Changes to a minibinder against a ribosomal subunit interface protein

The target is the ribosomal subunit interface protein from the Microgenomates group.

Target sequence: MNLQITGDRIHLTPTIKTLIDEKIDQRISKFLTHLSPDIQVAAIRIQKEKLGLFKVNFDMTLPGKEHVYAETEHILLESALVDLSHQVEKQIKKYCHRS

Starting binder sequence: MRELRRTADRLVEVLLRRDFDERSRAEHHEAGRRLTAFVRRYGLDAVERALAEAMERQGVPPATEEEAREQAYEIPLMSAEQLRRYLRRRRGLQ

Predicted complex (target, then binder):
Amino acid sequence: MNLQITGDRIHLTPTIKTLIDEKIDQRISKFLTHLSPDIQVAAIRIQKEKLGLFKVNFDMTLPGKEHVYAETEHILLESALVDLSHQVEKQIKKYCHRS
Amino acid sequence: MRELRRTADRLVEVLLRRDFDERSRAEHHEAGRRLTAFVRRYGLDAVERALAEAMERQGVPPATEEEAREQAYEIPLMSAEQLRRYLRRRRGLQ
Repeated sequence: MNLQITGDRIHLTPTIKTLIDEKIDQRISKFLTHLSPDIQVAAIRIQKEKLGLFKVNFDMTLPGKEHVYAETEHILLESALVDLSHQVEKQIKKYCHRS
Repeated sequence: MRELRRTADRLVEVLLRRDFDERSRAEHHEAGRRLTAFVRRYGLDAVERALAEAMERQGVPPATEEEAREQAYEIPLMSAEQLRRYLRRRRGLQ
């Protein structure tokens, strides 16, 4: 999957990129193998909020103008990404069953 | 506040386990979700103090003021495995 990752007030280290690859990309890509790689494009944004929590979101448009959007907050970045992946997977699975 | 203390103790205990299996990962994430709710209720400072106290109770020296300032942006970015290595290393500084 082609992930466009942005950080707001966060330096995107190799560790963070590895976490995103492991928790999001590898997990979600399994459900998208029937789609052309050209259309497997998603955006992930990571923010550090004033309260000190991480806010992460995922945004992807799928064929048929279907839209997958999820966001979550957590005190720890890895856990925010795990929670995000579960929400995204749920939506992707629903899309696959309908299409 | 008692629930906050227990949750902080649980998070530190799980990270310090000799074995860190799937159940430990699940317990770690659940404790983190509870701490996230406590940040919203009591503020980050209260949660950080509870974590520092939990670390001290379990033999992990608290960070000095300088260390805390340097680590404030890095610790929340660590994976569970990185946190385990960090806590074990600090415990060995005694």

All structures and outcomes here are computed predictions, plausible but untested by experiment.

Looking at the binder with aspartate in place of Ala72 and asparagine in place of Ser79, the predicted binding verdict is unfavorable. Ala72 has no lasting contact and Ser79 only grazes target Leu19 and Glu78, so the old contacts hardly explain why this variant cannot be placed reliably. The starting design remains the incumbent, our best so far.

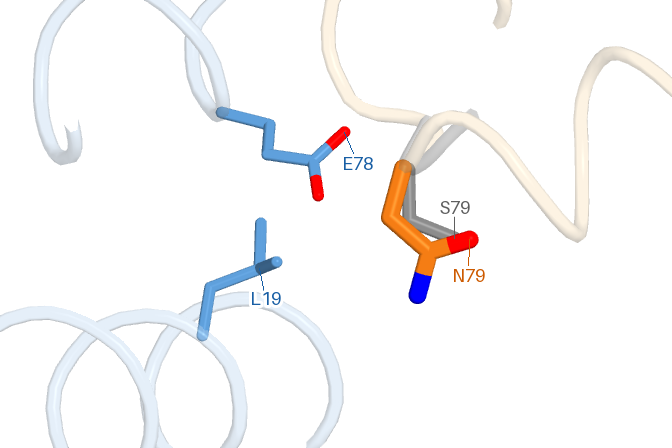
Asparagine in place of Ser79 near target Leu19 and Glu78, with the old side chain gray, the new one orange and target residues blue. Throughout, dashed lines are the polar contacts of just the one model drawn; the text follows the consensus of the predictions, so the two can differ.

With tyrosine in place of His28, phenylalanine in place of Glu74, glycine in place of Leu77 and lysine in place of Arg90, predicted binding stays put. Tyr28 settles against target Leu76, while Gly77 gives up the packing against target Ile16, Phe54 and Leu77, and binder Pro76 loses its backbone hydrogen bond. Gains and losses may cancel, and the incumbent stands.

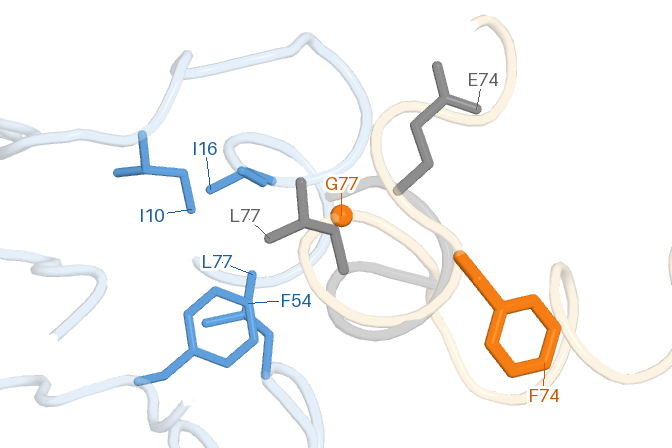
Glycine in place of binder Leu77 and phenylalanine in place of Glu74, with target Ile10, Ile16, Phe54 and Leu77.

Take valine in place of Thr36, lysine in place of Arg40, phenylalanine in place of Leu44 and leucine in place of Met78. Predicted verdict: a large loss. No dependable pose emerges. Valine lacks the hydroxyl that bonds Thr36 to the backbone of target Ile75, and lysine may not reproduce Arg40's salt bridge to target Glu73, though neither change is tested alone.

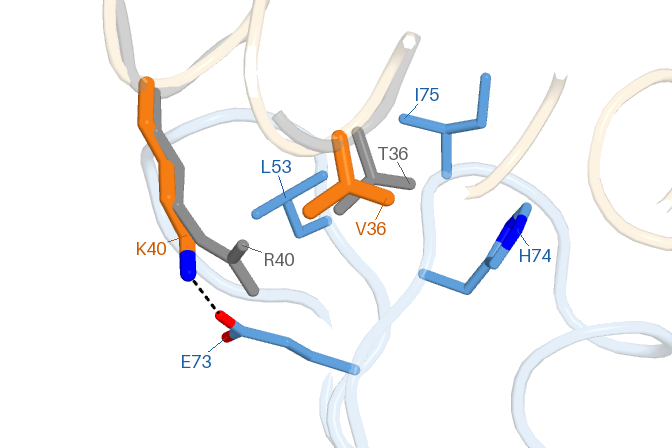
Valine in place of Thr36 and lysine in place of Arg40, with target Leu53, Glu73, His74 and Ile75.

The thing to know about threonine in place of Leu35 and methionine in place of Arg40 is that they weaken the predicted interaction. The binder's placement becomes uncertain. Leu35 has no regular target partner here, so I suspect the charge that Arg40 offers target Glu73, although threonine could also unsettle the helix.

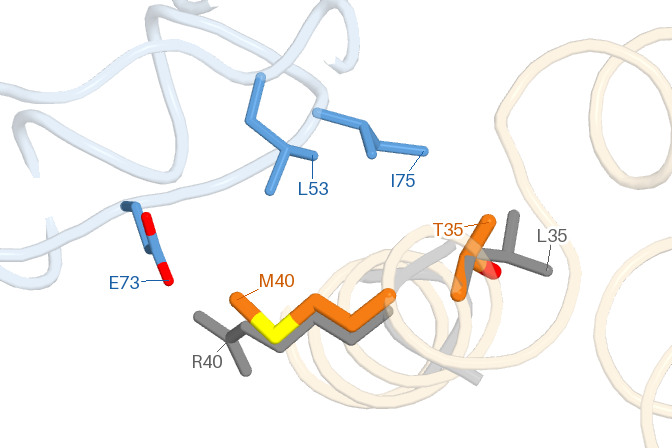
Methionine in place of Arg40 and threonine in place of Leu35, with target Leu53, Glu73 and Ile75.

Looking at asparagine in place of Gly32, lysine in place of Arg33, tyrosine in place of Val39 and arginine in place of Ser79, the computed verdict is strongly unfavorable. Gly32 lies beside target His74 and Ile75, and Val39 rests on target Leu53. Larger residues could crowd both spots, but there is no trustworthy complex to inspect.

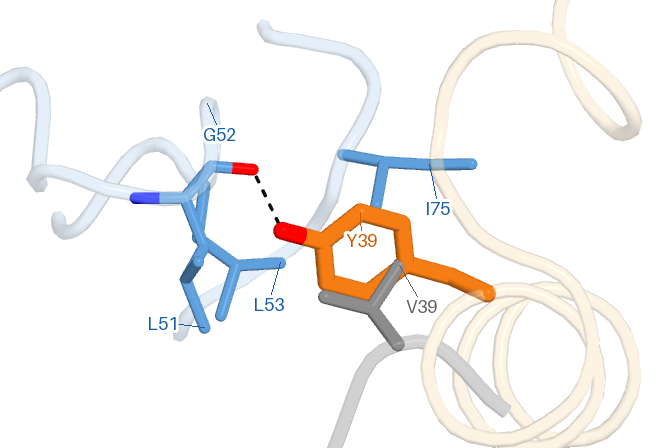
Tyrosine in place of Val39, with target Leu51, Gly52, Leu53 and Ile75.

What happens to predicted binding with tyrosine in place of His28 and phenylalanine in place of Leu77 is that it goes up. Tyr28 lies against target Leu76, which histidine only skims. Phe77 keeps leucine's partners, target Ile16, Phe54 and Leu77, and reaches target Ile10 too. Binder Arg25 also gains a salt bridge to target Glu78, while nearing the like charge of target Lys23. The rings probably cover hydrophobic surface more fully, though their shares cannot be separated. This variant becomes the incumbent.

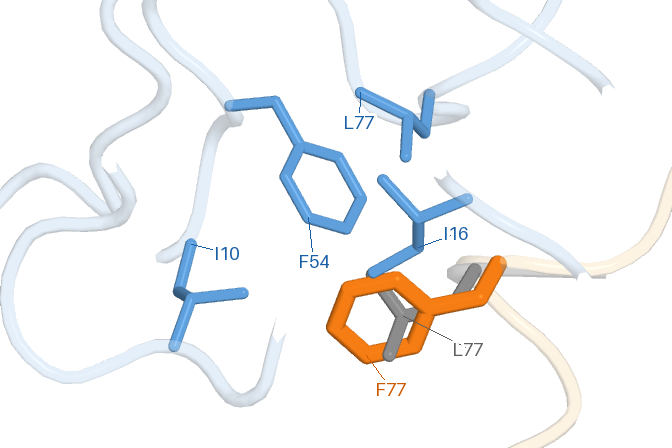
Phenylalanine in place of binder Leu77, with target Ile10, Ile16, Phe54 and Leu77.

Next come tryptophan in place of Arg33 and phenylalanine in place of Glu74. Predicted verdict: neutral. Arginine's salt bridge to target Asp83 and backbone hydrogen bond to target His74 give way to packing against the same residues, apparently an even trade. Phe74 finds no stable partner, and binder His29 loses target Val82. The incumbent stays.

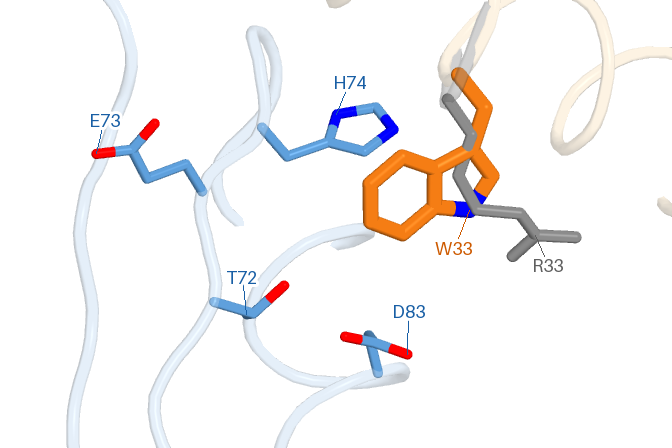
Tryptophan in place of Arg33, with target Thr72, Glu73, His74 and Asp83.

The thing to know about tyrosine in place of Gly32 is that it greatly weakens the modelled interaction. In the incumbent, this glycine comes close enough to make a backbone hydrogen bond to target His74. With tyrosine, the binder finds no convincing seat. Most likely the helix passes too near the target to accommodate a ring.

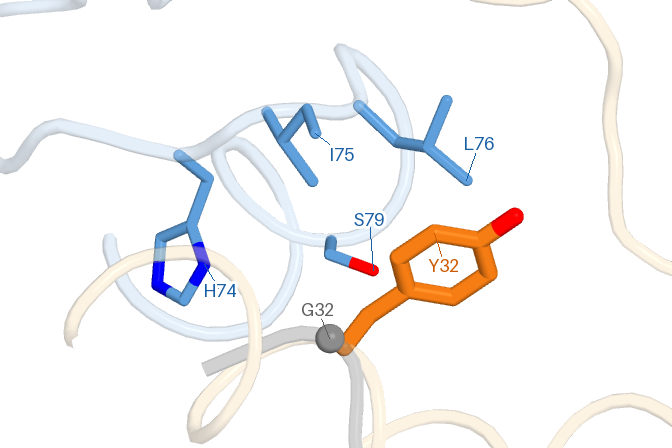
Tyrosine in place of Gly32, with target His74, Ile75, Leu76 and Ser79.

Looking at lysine in place of Arg33 and alanine in place of Leu44, the predicted verdict is unfavorable. Lysine preserves arginine's links to target His74 and Asp83. Alanine, however, loses leucine's contact with target Ile75, and binder Val39 lets go of that residue too. Thinner hydrophobic packing seems the likelier cause.

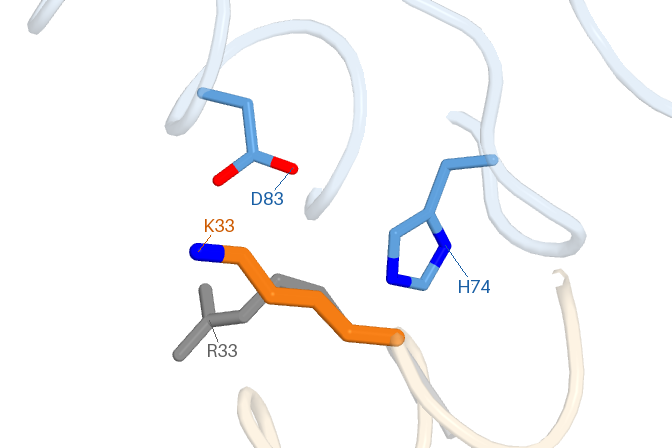
Lysine in place of Arg33, with target His74 and Asp83.

With tryptophan in place of Arg33, aspartate in place of Thr64, phenylalanine in place of Glu74 and arginine in place of Gly92, expected binding goes up. Trp33 again lies against target His74 and Asp83. Only Asp64 and Arg92 distinguish this from the earlier neutral tryptophan variant, and neither steadily touches the target, so their contacts do not explain the gain. All four changes enter the incumbent.

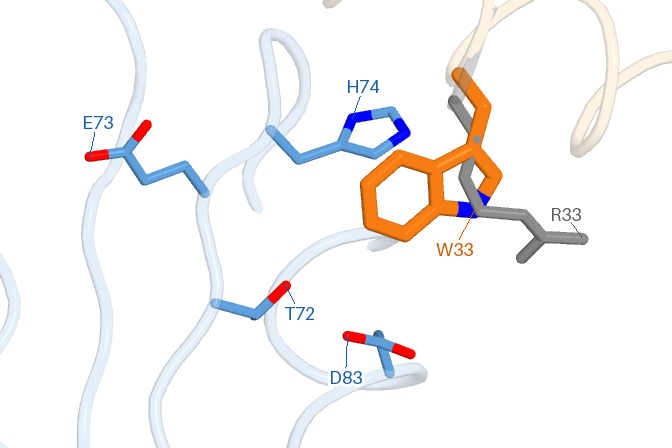
Tryptophan in place of Arg33, shown with target Thr72, Glu73, His74 and Asp83.

Now take tyrosine in place of Leu35 and lysine in place of Ala80. Computed verdict: a loss. Either residue at binder position 35 leans on target Ile75. Lys80 keeps the backbone hydrogen bond to target Glu78 and adds a salt bridge, but approaches target Lys23, while binder Leu44 slips off target Ile75. Repulsion or lost packing may outweigh the new ion pair.

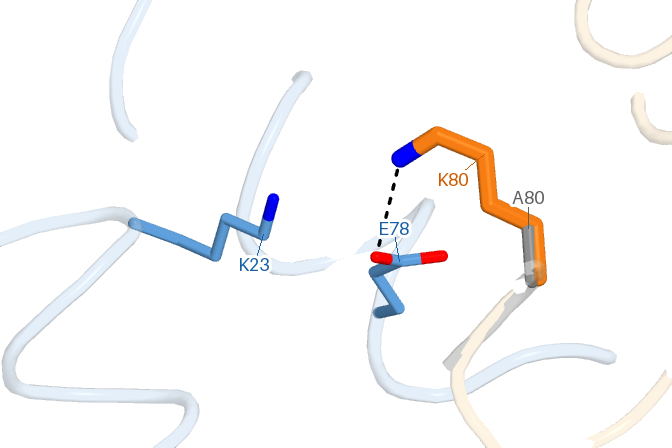
Lysine in place of Ala80, with target Lys23 and Glu78.

Glutamine in place of Tyr28, tyrosine in place of Trp33, histidine in place of Leu44 and aspartate in place of Glu81 together weaken the predicted interaction severely. The first three alter side chains that cover target Leu76, His74 and Ile75, respectively. More polar replacements plausibly suit that stretch less well, but the new pose is too uncertain to tell.

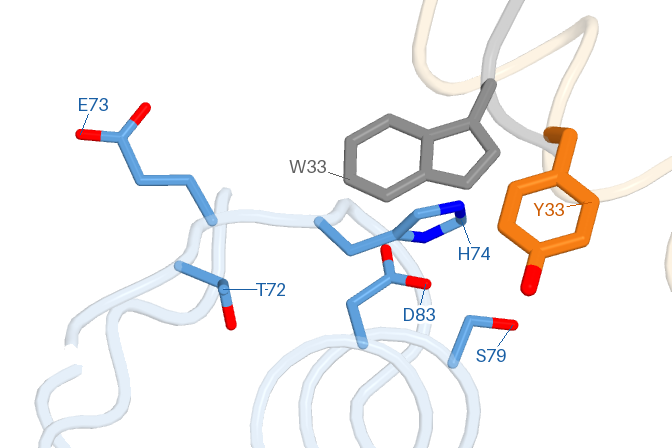
Tyrosine in place of Trp33, with target Thr72, Glu73, His74, Ser79 and Asp83.

Looking at phenylalanine in place of Tyr28, arginine in place of Trp33, aspartate in place of Pro76 and phenylalanine in place of Met78, the predicted verdict is very unfavorable. Phe28 retains target Leu76 and Arg33 recovers its polar contacts. Asp76 loses both proline's packing against target Phe54 and its backbone bond to target Leu77. Phe78 moves onto those residues and target Ile16, which binder Phe77 relinquishes. This looks like a local shift that the new contacts do not repay.

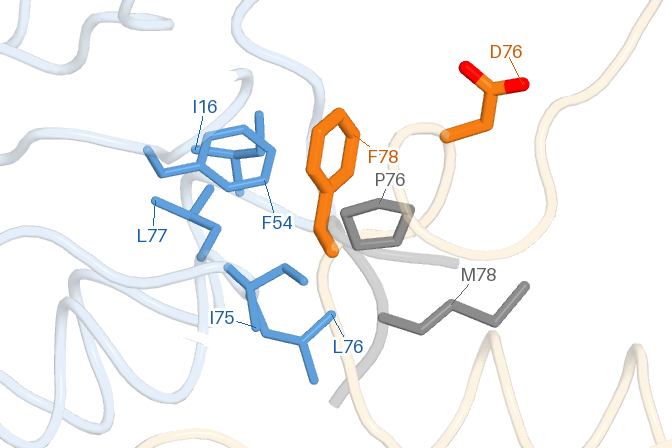
Phenylalanine in place of Met78 and aspartate in place of Pro76, with target Ile16, Phe54, Ile75, Leu76 and Leu77.

What happens to modelled binding with tryptophan in place of Gly32 and methionine in place of Pro76 is that it falls steeply. No clear docking arrangement remains. Bulk beside target His74 may be enough, as with tyrosine at binder position 32, so the cost of taking proline away from target Phe54 stays unknown.

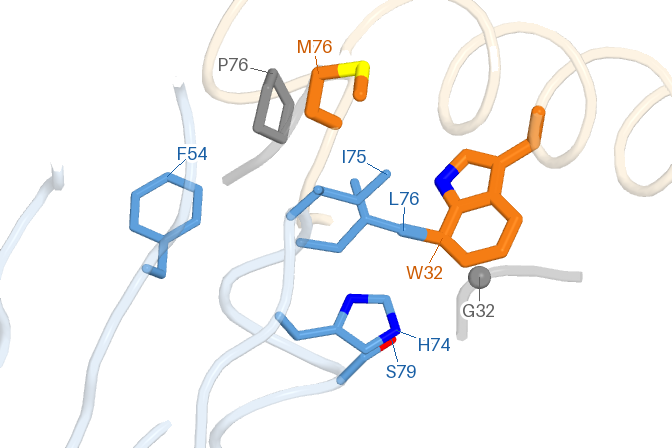
Methionine in place of Pro76 and tryptophan in place of Gly32, with target Phe54, His74, Ile75, Leu76 and Ser79.

Consider alanine in place of Tyr28, leucine in place of Trp33, methionine in place of Thr36 and tyrosine in place of Pro76. Predicted verdict: a large loss. The original residues together hold the target from His74 through Leu77, by packing and by hydrogen bonds to its backbone. With all four altered and no reliable pose, I cannot single one out.

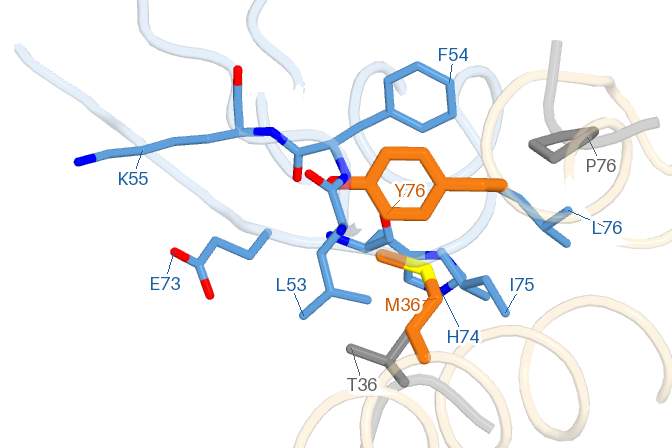
Methionine in place of Thr36 and tyrosine in place of Pro76, overlaid on the earlier design's pose, with target Leu53, Phe54, Lys55, Glu73, His74, Ile75 and Leu76.

The thing to know about leucine in place of His29, histidine in place of Trp33, valine in place of Thr36 and tryptophan in place of Phe77 is that they sharply weaken the expected interaction. Valine again removes the hydroxyl serving target Ile75, and tryptophan may overfill the site at target Ile10, Ile16 and Phe54. Both are conjectures, since the complex is poorly defined.

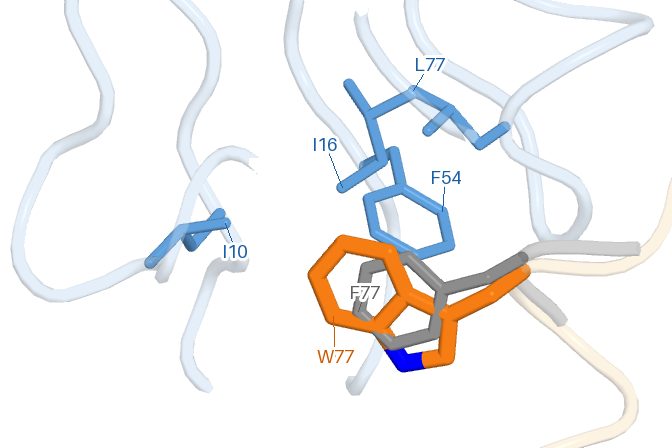
Tryptophan in place of Phe77, with target Ile10, Ile16, Phe54 and Leu77.

Looking at arginine in place of Trp33, isoleucine in place of Leu51, glycine in place of Phe77 and threonine in place of Ser79, the computed verdict is heavily unfavorable. Arg33 pairs with target Asp83, Thr79 meets target Glu78 and binder Ile51 stays off the interface, while Gly77 merely brushes the hydrophobic patch. The missing ring is my suspect, but an earlier variant lost leucine for glycine here without net harm, so context probably matters.

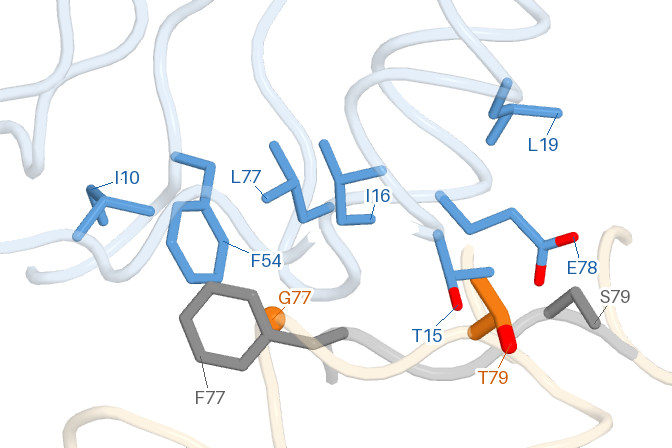
Glycine in place of Phe77 and threonine in place of Ser79, with target Ile10, Thr15, Ile16, Leu19, Phe54, Leu77 and Glu78.

What happens to predicted binding with methionine in place of Gln71 is that it goes up. Neither side chain makes a persistent target contact, so the interface offers no explanation. An indirect effect on the helix carrying binder Pro76 and Phe77 is possible. Met71 joins the incumbent.

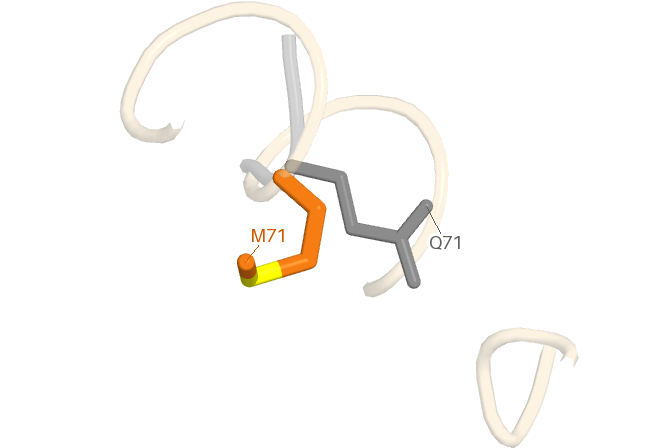
Methionine in place of Gln71, with no target residue near enough to draw.

Take tyrosine in place of Val47. Predicted verdict: neutral. The ring presses against target Ile75, which valine scarcely reaches. Binder Thr36 gains a hydrogen bond to target His74 and binder Leu44 meets target Gly52, but binder Val39 loses target Leu51. The added contacts bring no evident net benefit, and the change is not kept.

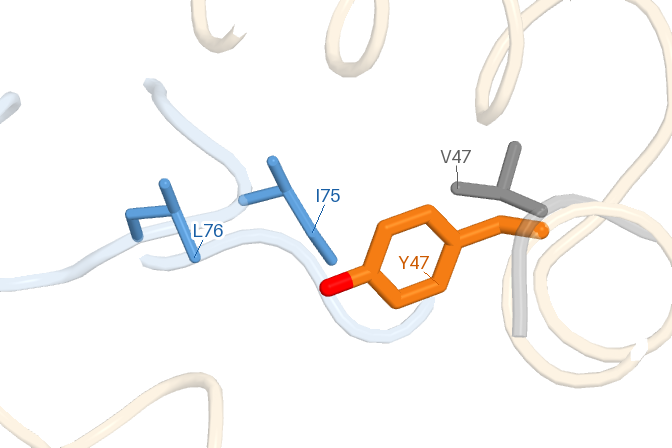
Tyrosine in place of Val47, with target Ile75 and Leu76.

The best design overall carries Tyr28, Trp33, Asp64, Met71, Phe74, Phe77 and Arg92. It has a confidently modelled interface and is predicted to bind far better than the start.

Final binder sequence: MRELRRTADRLVEVLLRRDFDERSRAEYHEAGWRLTAFVRRYGLDAVERALAEAMERQGVPPADEEEAREMAYFIPFMSAEQLRRYLRRRRRLQ

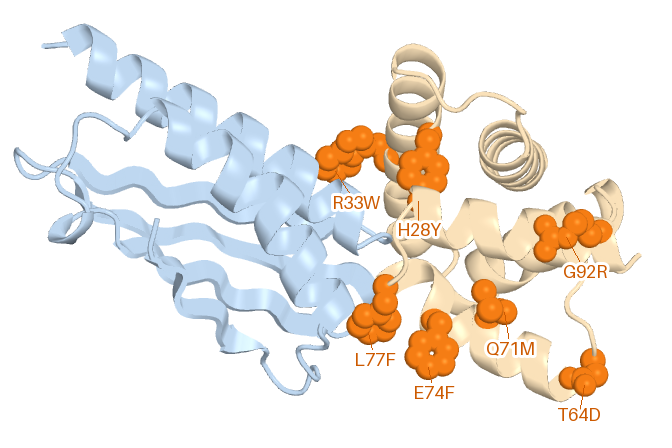
The whole final complex, with the target pale blue, the binder pale orange and side chains that differ from the start as orange spheres.

The predictions favor a binder that lays its second helix closely along the target's stretch from Glu73 to Leu76. That means tiny glycine at binder position 32, an aromatic ring at 28 over target Leu76, and His29 bonding to target Ser79. Position 33 accepts tryptophan or arginine against target His74 and Asp83. Binder Thr36 offers a hydroxyl to the backbone of target Ile75, Arg40 a positive charge to target Glu73, and Val39 and Leu44 hydrophobic cover around target Leu53 and Ile75, although these four are only ever changed alongside others.

At the second site, the predictions favor binder Pro76 and Phe77 on the hydrophobic patch around target Phe54 and Ile16, with backbone hydrogen bonds from Pro76 and Ala80 to target Leu77 and Glu78. They argue most directly against bulk at binder position 32. More tentatively, they disfavor losing the hydroxyl at 36 or the charge at 40, making 44 small or polar, replacing the proline at 76, stripping the ring from 77, and putting a positive charge at 80 beside target Lys23.